Researcher: How does the starting minibinder sit on its target, a SixA phosphatase family protein from Maricaulaceae?

Target: MPHIILMRHAKAVDRLESDDDFDRALNERGQRQAREAGEIMRAAGITFDVALVSPALRTQQTWKAVNEVLGQDVEVQGGMSLYHASPDMLRRALDDALQTHTSLILIGHNPGIGALIHSLCGDVGQLQGLPPGWPTSAFMGFKLEGTNLSQIIARTLHHNPKAQN

Starting design: MIEILREELPPDLFERIAAKLEAMKAFKRAHPDEEPPSFKDVVTPEENERVKDPLDDTLGYLIWLIRRGELN

Predicted complex (target, then binder):
Amino acid sequence: MPHIILMRHAKAVDRLESDDDFDRALNERGQRQAREAGEIMRAAGITFDVALVSPALRTQQTWKAVNEVLGQDVEVQGGMSLYHASPDMLRRALDDALQTHTSLILIGHNPGIGALIHSLCGDVGQLQGLPPGWPTSAFMGFKLEGTNLSQIIARTLHHNPKAQN
Amino acid sequence: MIEILREELPPDLFERIAAKLEAMKAFKRAHPDEEPPSFKDVVTPEENERVKDPLDDTLGYLIWLIRRGELN
Repeated sequence: MPHIILMRHAKAVDRLESDDDFDRALNERGQRQAREAGEIMRAAGITFDVALVSPALRTQQTWKAVNEVLGQDVEVQGGMSLYHASPDMLRRALDDALQTHTSLILIGHNPGIGALIHSLCGDVGQLQGLPPGWPTSAFMGFKLEGTNLSQIIARTLHHNPKAQN
Repeated sequence: MIEILREELPPDLFERIAAKLEAMKAFKRAHPDEEPPSFKDVVTPEENERVKDPLDDTLGYLIWLIRRGELN
């Protein structure tokens, strides 16, 4: 049964500390957030056959830190179409990947990632526990009965980072 | 794209930020070969502190697009 994880990148340096959004790096808290997310995925036994990762530095570093915990040999895909992608662009990328992959993670940006997660949870009537703004490193899992997001049947694992950190 | 900020910012802050973004667009059009102002040259520390929320990605992205001449 196909499974997807949708994740927002972990905490990056302040906007004033970087001259270019594309090159904003994770800060130390963000590195810890990404490793914590990876530990939760590992403890749940989650594996991936593809990772769709925005080309921005912070999304790339998030995937690197997650997969350092998972220790998996995962094909990484993603181009500029994932950089600040809209919910519709994210749906297309996920539907396309689901044609040839069955277990995938997408790491992207708000507002697109949070809006898509909220929409998919709403489609299956499972809105409990959703944060008002999708936090850095937070992720939501979904299981499907087919190869298209319209065939999501339930949310699965939900991770929020610890508050006040 | 700039209008996304309107929903999340106080009106006075939105108007200040939008005016700065329009000025950056005009600068880029007039001086396409010059290094345009960076985020810290456009947004003051006070303004940056007021732009808090799940949409903090958006302001950086808009400035990135303007610096490349890709926001109309």

Modeller: All structures and outcomes here are predictions, with no experimental test behind them. Binder helix 4 lies against a basic patch, where its D56 forms salt bridges with target R8 and R15, and its D57 with target R8 and R58. Further along, Y61 and W64 rest against the target loop around Y83. Binder F39, P45 and N48 gather around target R15 and L16.

Researcher: What does D57G do in binder helix 4?

Modeller: The design is far less likely to bind, by the model. Besides its salt bridges, the aspartate hydrogen-bonds to target H9 and the N110 backbone and lies against H84. Glycine has no side chain for any of this and may also loosen the helix. No reliable pose emerges, and the starting design remains the current lead.

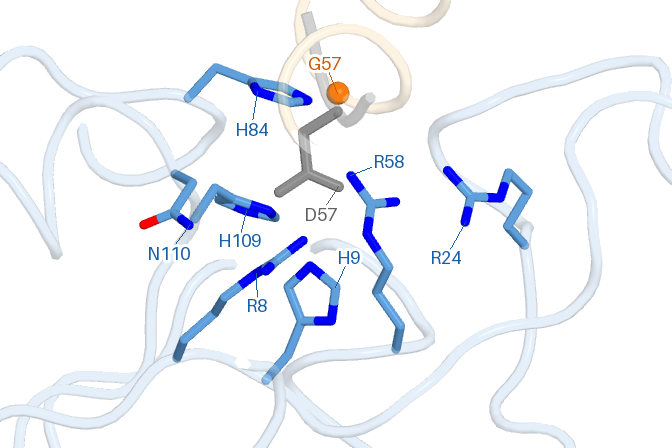
Binder D57G near target R8, H9, R58 and N110, with the old side chain gray, the new residue orange and target residues blue. Dashes in these pictures mark polar contacts in a single prediction; only those that persist from model to model count as bonds in the text.

Researcher: And K40L/D57R?

Modeller: It is far inferior by the score, and its placement is uncertain. Leucine cannot keep the salt bridge from binder loop residue K40 to target D19, while arginine puts positive charge where target R8 and R58 had an acidic partner. Repulsion is plausible, though the substitutions are not separated.

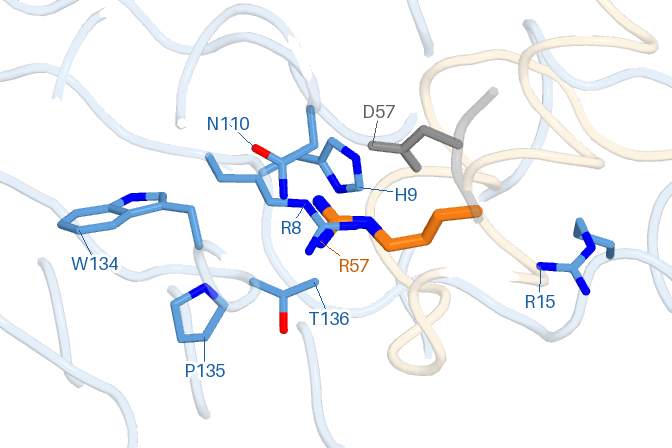
Binder D57R, overlaid on the earlier pose, near target R8, H9, R15 and N110.

Researcher: How does P45W/G60Y fare?

Modeller: It is expected to be a much weaker binder, with no dependable pose. P45 in binder helix 3 rests on target L16, and G60 in helix 4 only grazes target R15 and D21. Large aromatic rings may simply not fit at one or both sites.

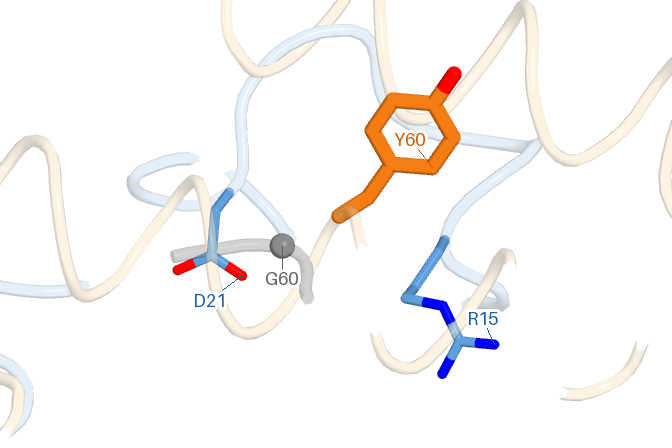
Binder G60Y, overlaid on the earlier pose, beside target R15 and D21.

Researcher: What about D56S/R67H, both in helix 4?

Modeller: That design is inferior by the score. Serine gives up the salt bridges to target R8 and R15, and histidine loses a faint contact with target D19. Binder D57 gains a bridge to target R24, but binder N48 and V51 lose backbone hydrogen bonds to target R15. The missing acid seems the likelier cause.

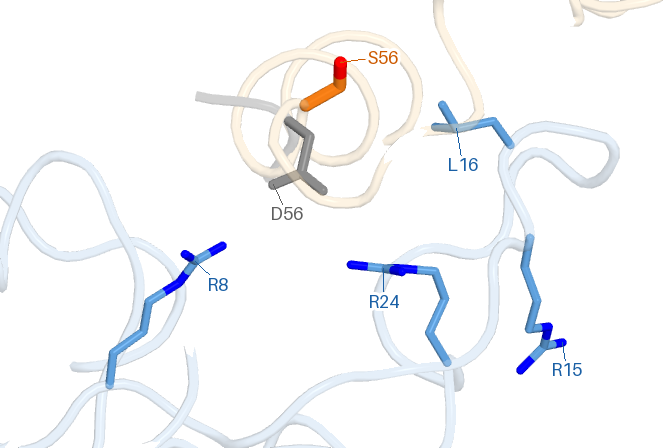
Binder D56S with target R8, R15, L16 and R24.

Researcher: What happens with Y61E/R67Y?

Modeller: By the model, binding becomes far less likely. Glutamate removes the ring that lies against target Y83 and H84, and tyrosine replaces the arginine near target D19. Lost aromatic packing could explain it, but there is no trustworthy pose to inspect.

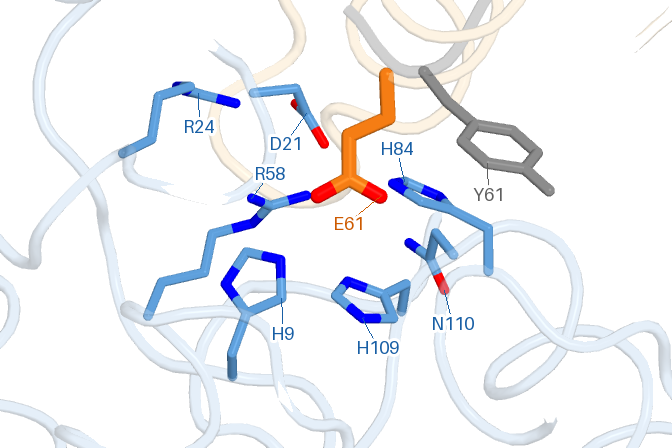
Binder Y61E, overlaid on the earlier pose, near target R58, H84 and H109.

Researcher: And P54I/R67L?

Modeller: This is far inferior by the score and cannot be placed reliably. Binder P54, early in helix 4, touches target G133, where branched isoleucine may fit poorly. Leucine also removes a positive charge near target D19, so either substitution could be responsible.

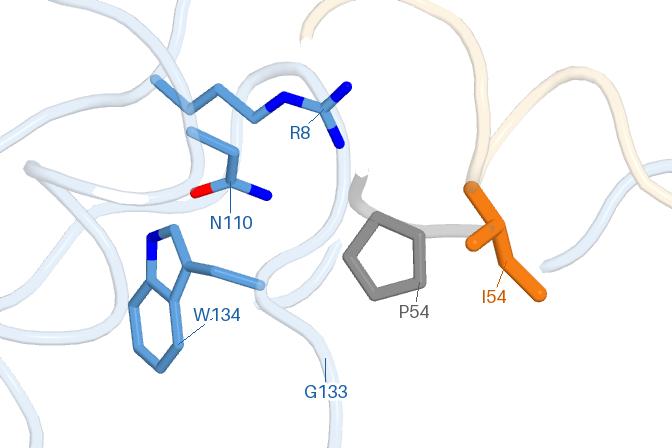
Binder P54I with target R8, N110, G133 and W134.

Researcher: What comes of N48E/R67H?

Modeller: A much weaker binder is expected, without a settled pose. N48 in binder helix 3 hydrogen-bonds to target D14 and R15 and leans on L16. Glutamate lacks the amide's hydrogen-bond donor and may repel target D14, although the histidine could contribute too.

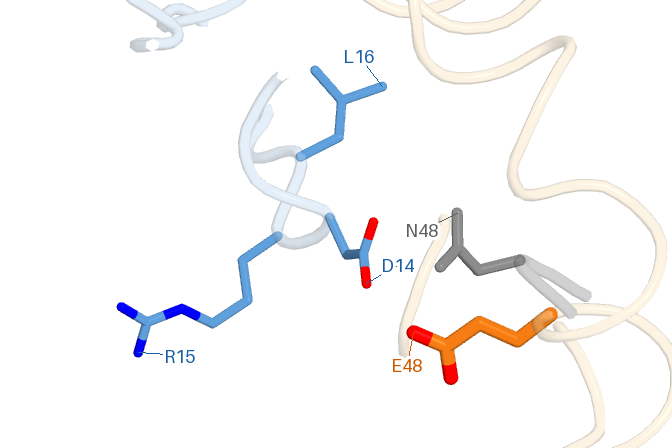
Binder N48E beside target D14, R15 and L16.

Researcher: How about R16K/N48R in the binder?

Modeller: It is far less likely to bind, by the model, and its position is unresolved. Binder R16, in helix 2, has no lasting target contact, so suspicion falls on position 48. A long, positive arginine probably cannot reproduce the short amide's bonds beside target R15.

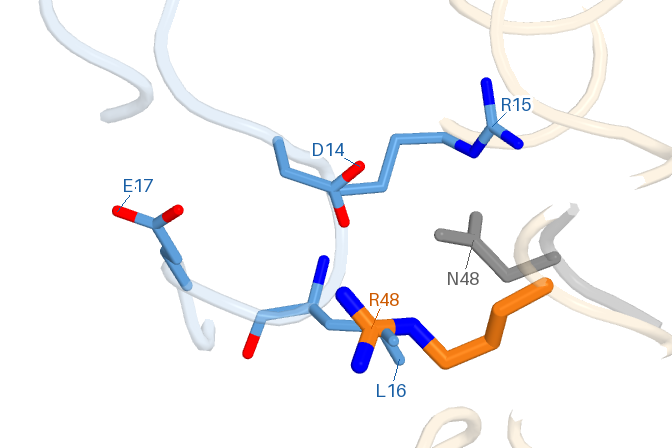
Binder N48R, overlaid on the earlier pose, near target D14, R15, L16 and E17.

Researcher: And N48Q alone?

Modeller: It is inferior by the score. Glutamine still touches target L16 but loses the hydrogen bonds to D14 and R15. Binder S38 and R67 pick up target D19, and binder L59 meets target R15, while binder F39 and P45 lose some packing. Since the amide is retained, its exact reach seems to matter.

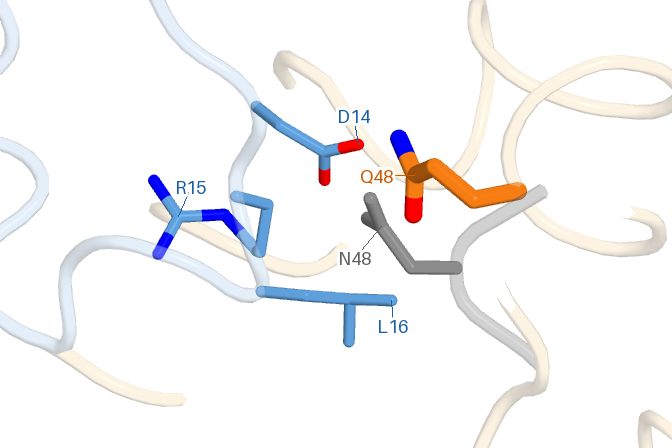
Binder N48Q with target D14, R15 and L16, the old binder overlaid on the new pose.

Researcher: What does P45E do in helix 3?

Modeller: It makes binding more likely, by the model, and this design becomes the current lead. Glutamate only brushes target L16, where proline sat closely. Binder S38 gains a hydrogen bond to target D19 and binder L59 settles against target R15, while binder V51 loses its backbone bond to that arginine. The glutamate's own contacts do not explain the gain, which may be indirect.

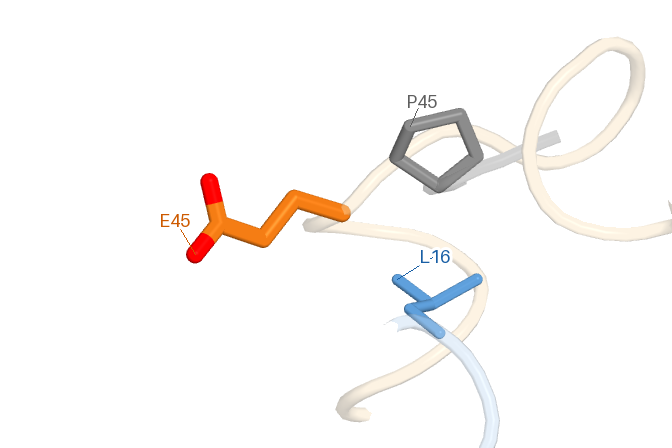
Binder P45E beside target L16.

Researcher: On that background, what about P54S/N72Q?

Modeller: The design is superior by the score, so both substitutions carry forward. Serine keeps the contact with target G133 and adds a backbone hydrogen bond to target N110. The binder's terminal position 72 makes no steady contact either way, which suggests, without isolating it, that serine supplies the benefit.

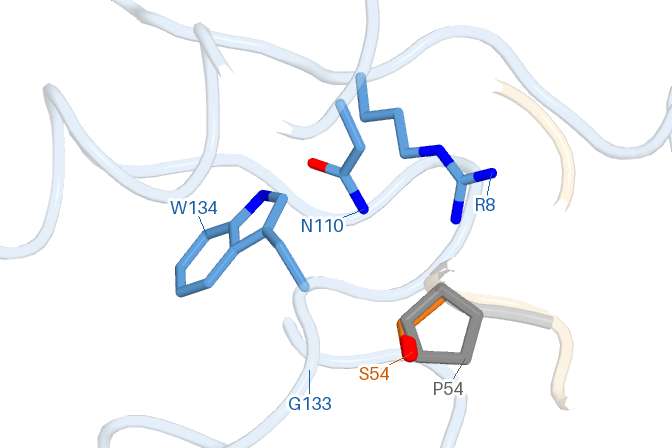
Binder P54S with target R8, N110, G133 and W134.

Researcher: And T58S in binder helix 4?

Modeller: It is expected to be a weaker binder than the current lead. Both residues only skim target N110 and P111, but I4 in binder helix 1 loses its packing against target P111. Threonine's methyl group may help hold that arrangement together.

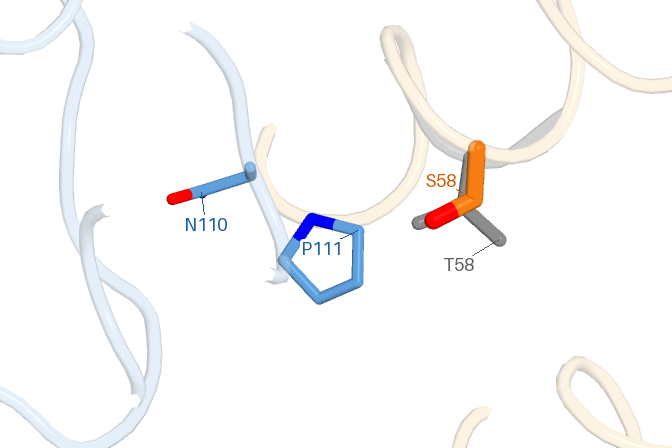
Binder T58S beside target N110 and P111.

Researcher: How does V51T/S54P compare?

Modeller: It is inferior by the score. Threonine, in a binder loop, replaces packing against target R15 with hydrogen bonds, and binder K52, L55 and D56 gain polar contacts with target D14, R15 and R8 respectively. However, proline loses target N110 and G133, binder D53 loses its salt bridge and backbone bond to target R8, and binder I4 leaves target P111. Those losses apparently outweigh the new bonds.

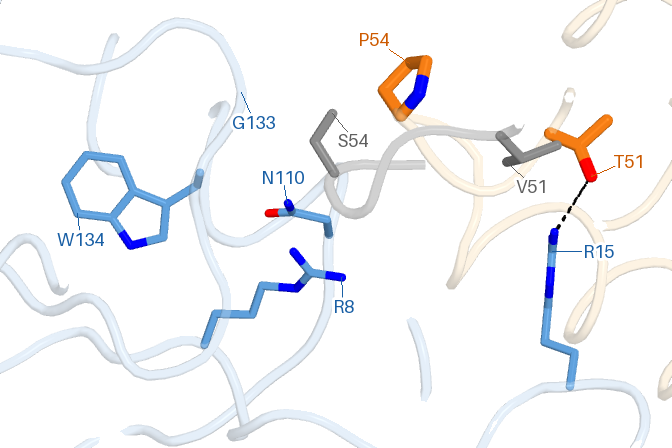
Binder V51T/S54P with target R8, R15, N110 and G133.

Researcher: What about R67M?

Modeller: By the model, it is far less likely to bind, and no convincing pose remains. In the current lead, binder R67 hydrogen-bonds to the backbone of target D19, within an acidic loop. Methionine offers neither a side-chain donor nor positive charge. This single substitution suggests that losing R67 may also have hurt the earlier pairs.

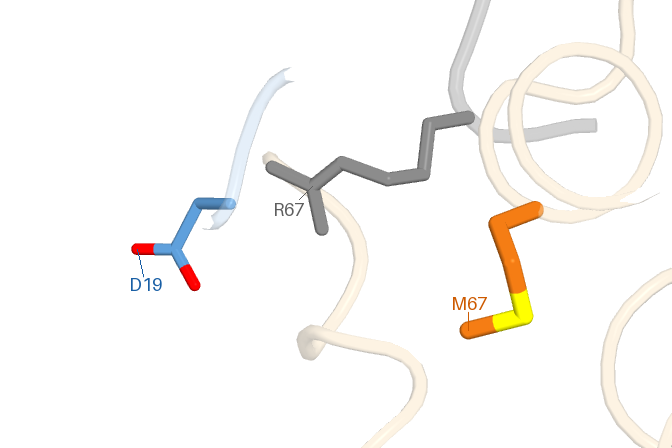
Binder R67M, overlaid on the earlier pose, near target D19.

Researcher: And D56R/D57F?

Modeller: It is far inferior by the score, with no reliable placement. Binder D56 now bridges to target R15 and R24, while D57 pairs with target R8 and R58 amid H9, H84 and H109. A cation and a bulky nonpolar ring would presumably leave those arginines without their partners.

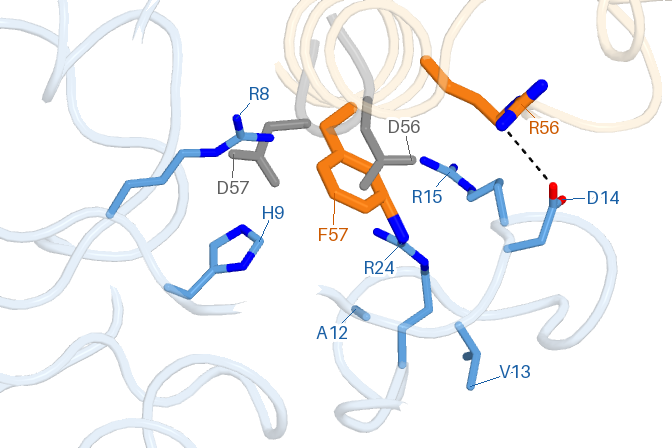
Binder D56R/D57F near target R8, H9, R15 and R24.

Researcher: What does K40A/D56R give?

Modeller: The design is expected to be a much weaker binder, and its pose is uncertain. Alanine trims the binder lysine that now lies against target L16, and arginine reverses the charge facing target R15 and R24. Repulsion is a reasonable inference, even with binder D57 intact.

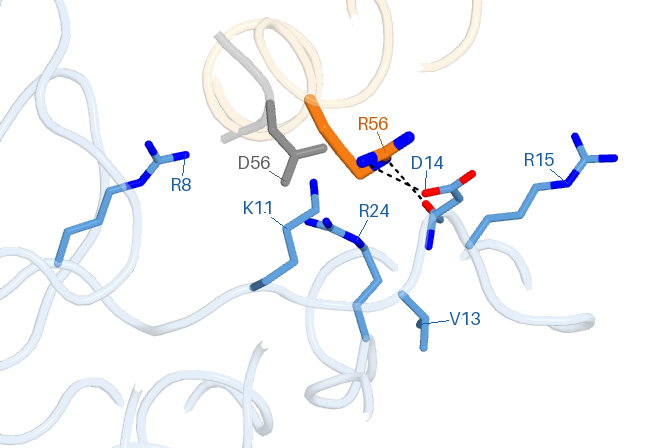
Binder D56R near target R8, K11, R15 and R24.

Researcher: How about F39D/W64Q?

Modeller: Binding is far less likely, by the model. Binder loop residue F39 covers target R15 and L16, while W64 hydrogen-bonds to target D20 and rests against D21 and Y83. Both rings give way to smaller polar groups, and with no credible pose, this design alone cannot show which loss matters.

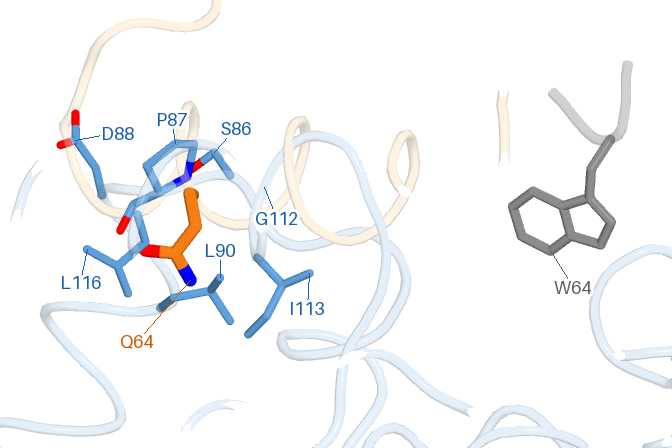
Binder W64Q, overlaid on the earlier pose, near target S86, P87, L90 and I113.

Researcher: And F39D/K52P?

Modeller: It is superior by the score and becomes the current lead. Aspartate gives up target L16 but stays against R15 and adds a salt bridge to it. Binder N48 loses its backbone bond to that arginine, and binder V51 its packing. Loop position 52 has no steady target contact before or after, though proline might stiffen the loop. The charge pairing plausibly helps, and W64Q now looks the likelier problem in the previous design.

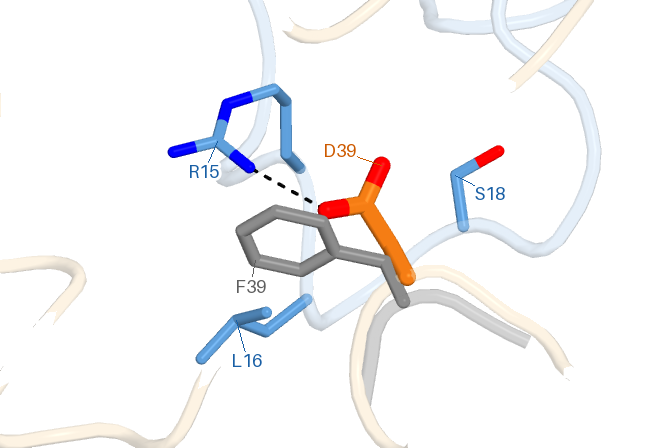
Binder F39D with target R15, L16 and S18.

Researcher: What happens with D39F/D56S?

Modeller: A much weaker binder is expected. Phenylalanine again lies against target R15 and L16, and serine hydrogen-bonds to target R15 and R24, but both positions lose their salt bridges. Binder K40 and E45 gain contact with target L16 and binder D57 bridges to target R24, while binder L59 leaves target R15. Neutral contacts seem a poor replacement for acids around that arginine.

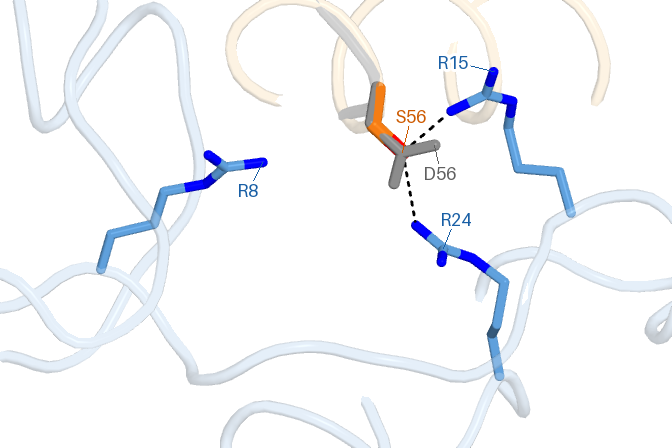
Binder D56S with target R8, R15 and R24.

Researcher: Which design is best overall?

Modeller: The one carrying F39D/P45E/K52P/P54S/N72Q. By the model it is far more likely to bind than the start, and its interface is predicted with confidence.

Its sequence is: MIEILREELPPDLFERIAAKLEAMKAFKRAHPDEEPPSDKDVVTEEENERVPDSLDDTLGYLIWLIRRGELQ

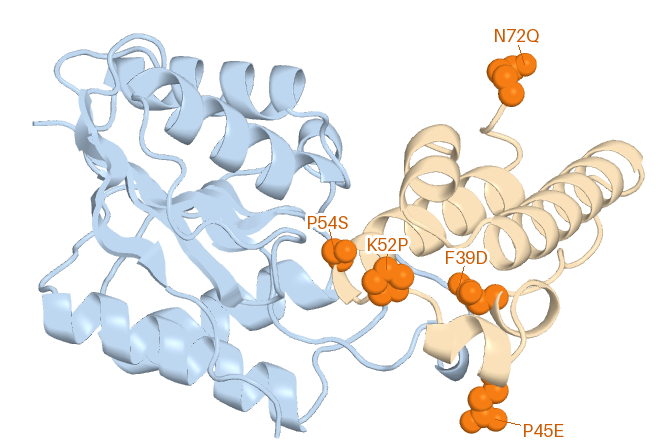
The whole final complex, with the target pale blue, the binder pale orange and side chains that differ from the start as orange spheres.

Researcher: So what does this target want from a binder?

Modeller: The predictions favor acids facing its basic patch: binder D57 against target R8 and R58, D56 against target R15 and R24, D53 against target R8 and K11, and D39 against target R15.

Around that core, they favor a short amide at binder position 48 for target D14 and R15, serine at 54 near target N110, and threonine over serine at 58. Further along helix 4, they favor aromatic rings at 61 and 64 against target Y83 and its surroundings, and arginine at 67 reaching the target D19 backbone. The evidence for several of these, including both rings, comes from paired substitutions.

They disfavor neutral or positive residues at binder positions 56 and 57, longer side chains at 48, methionine at 67, and large rings introduced together at 45 and 60.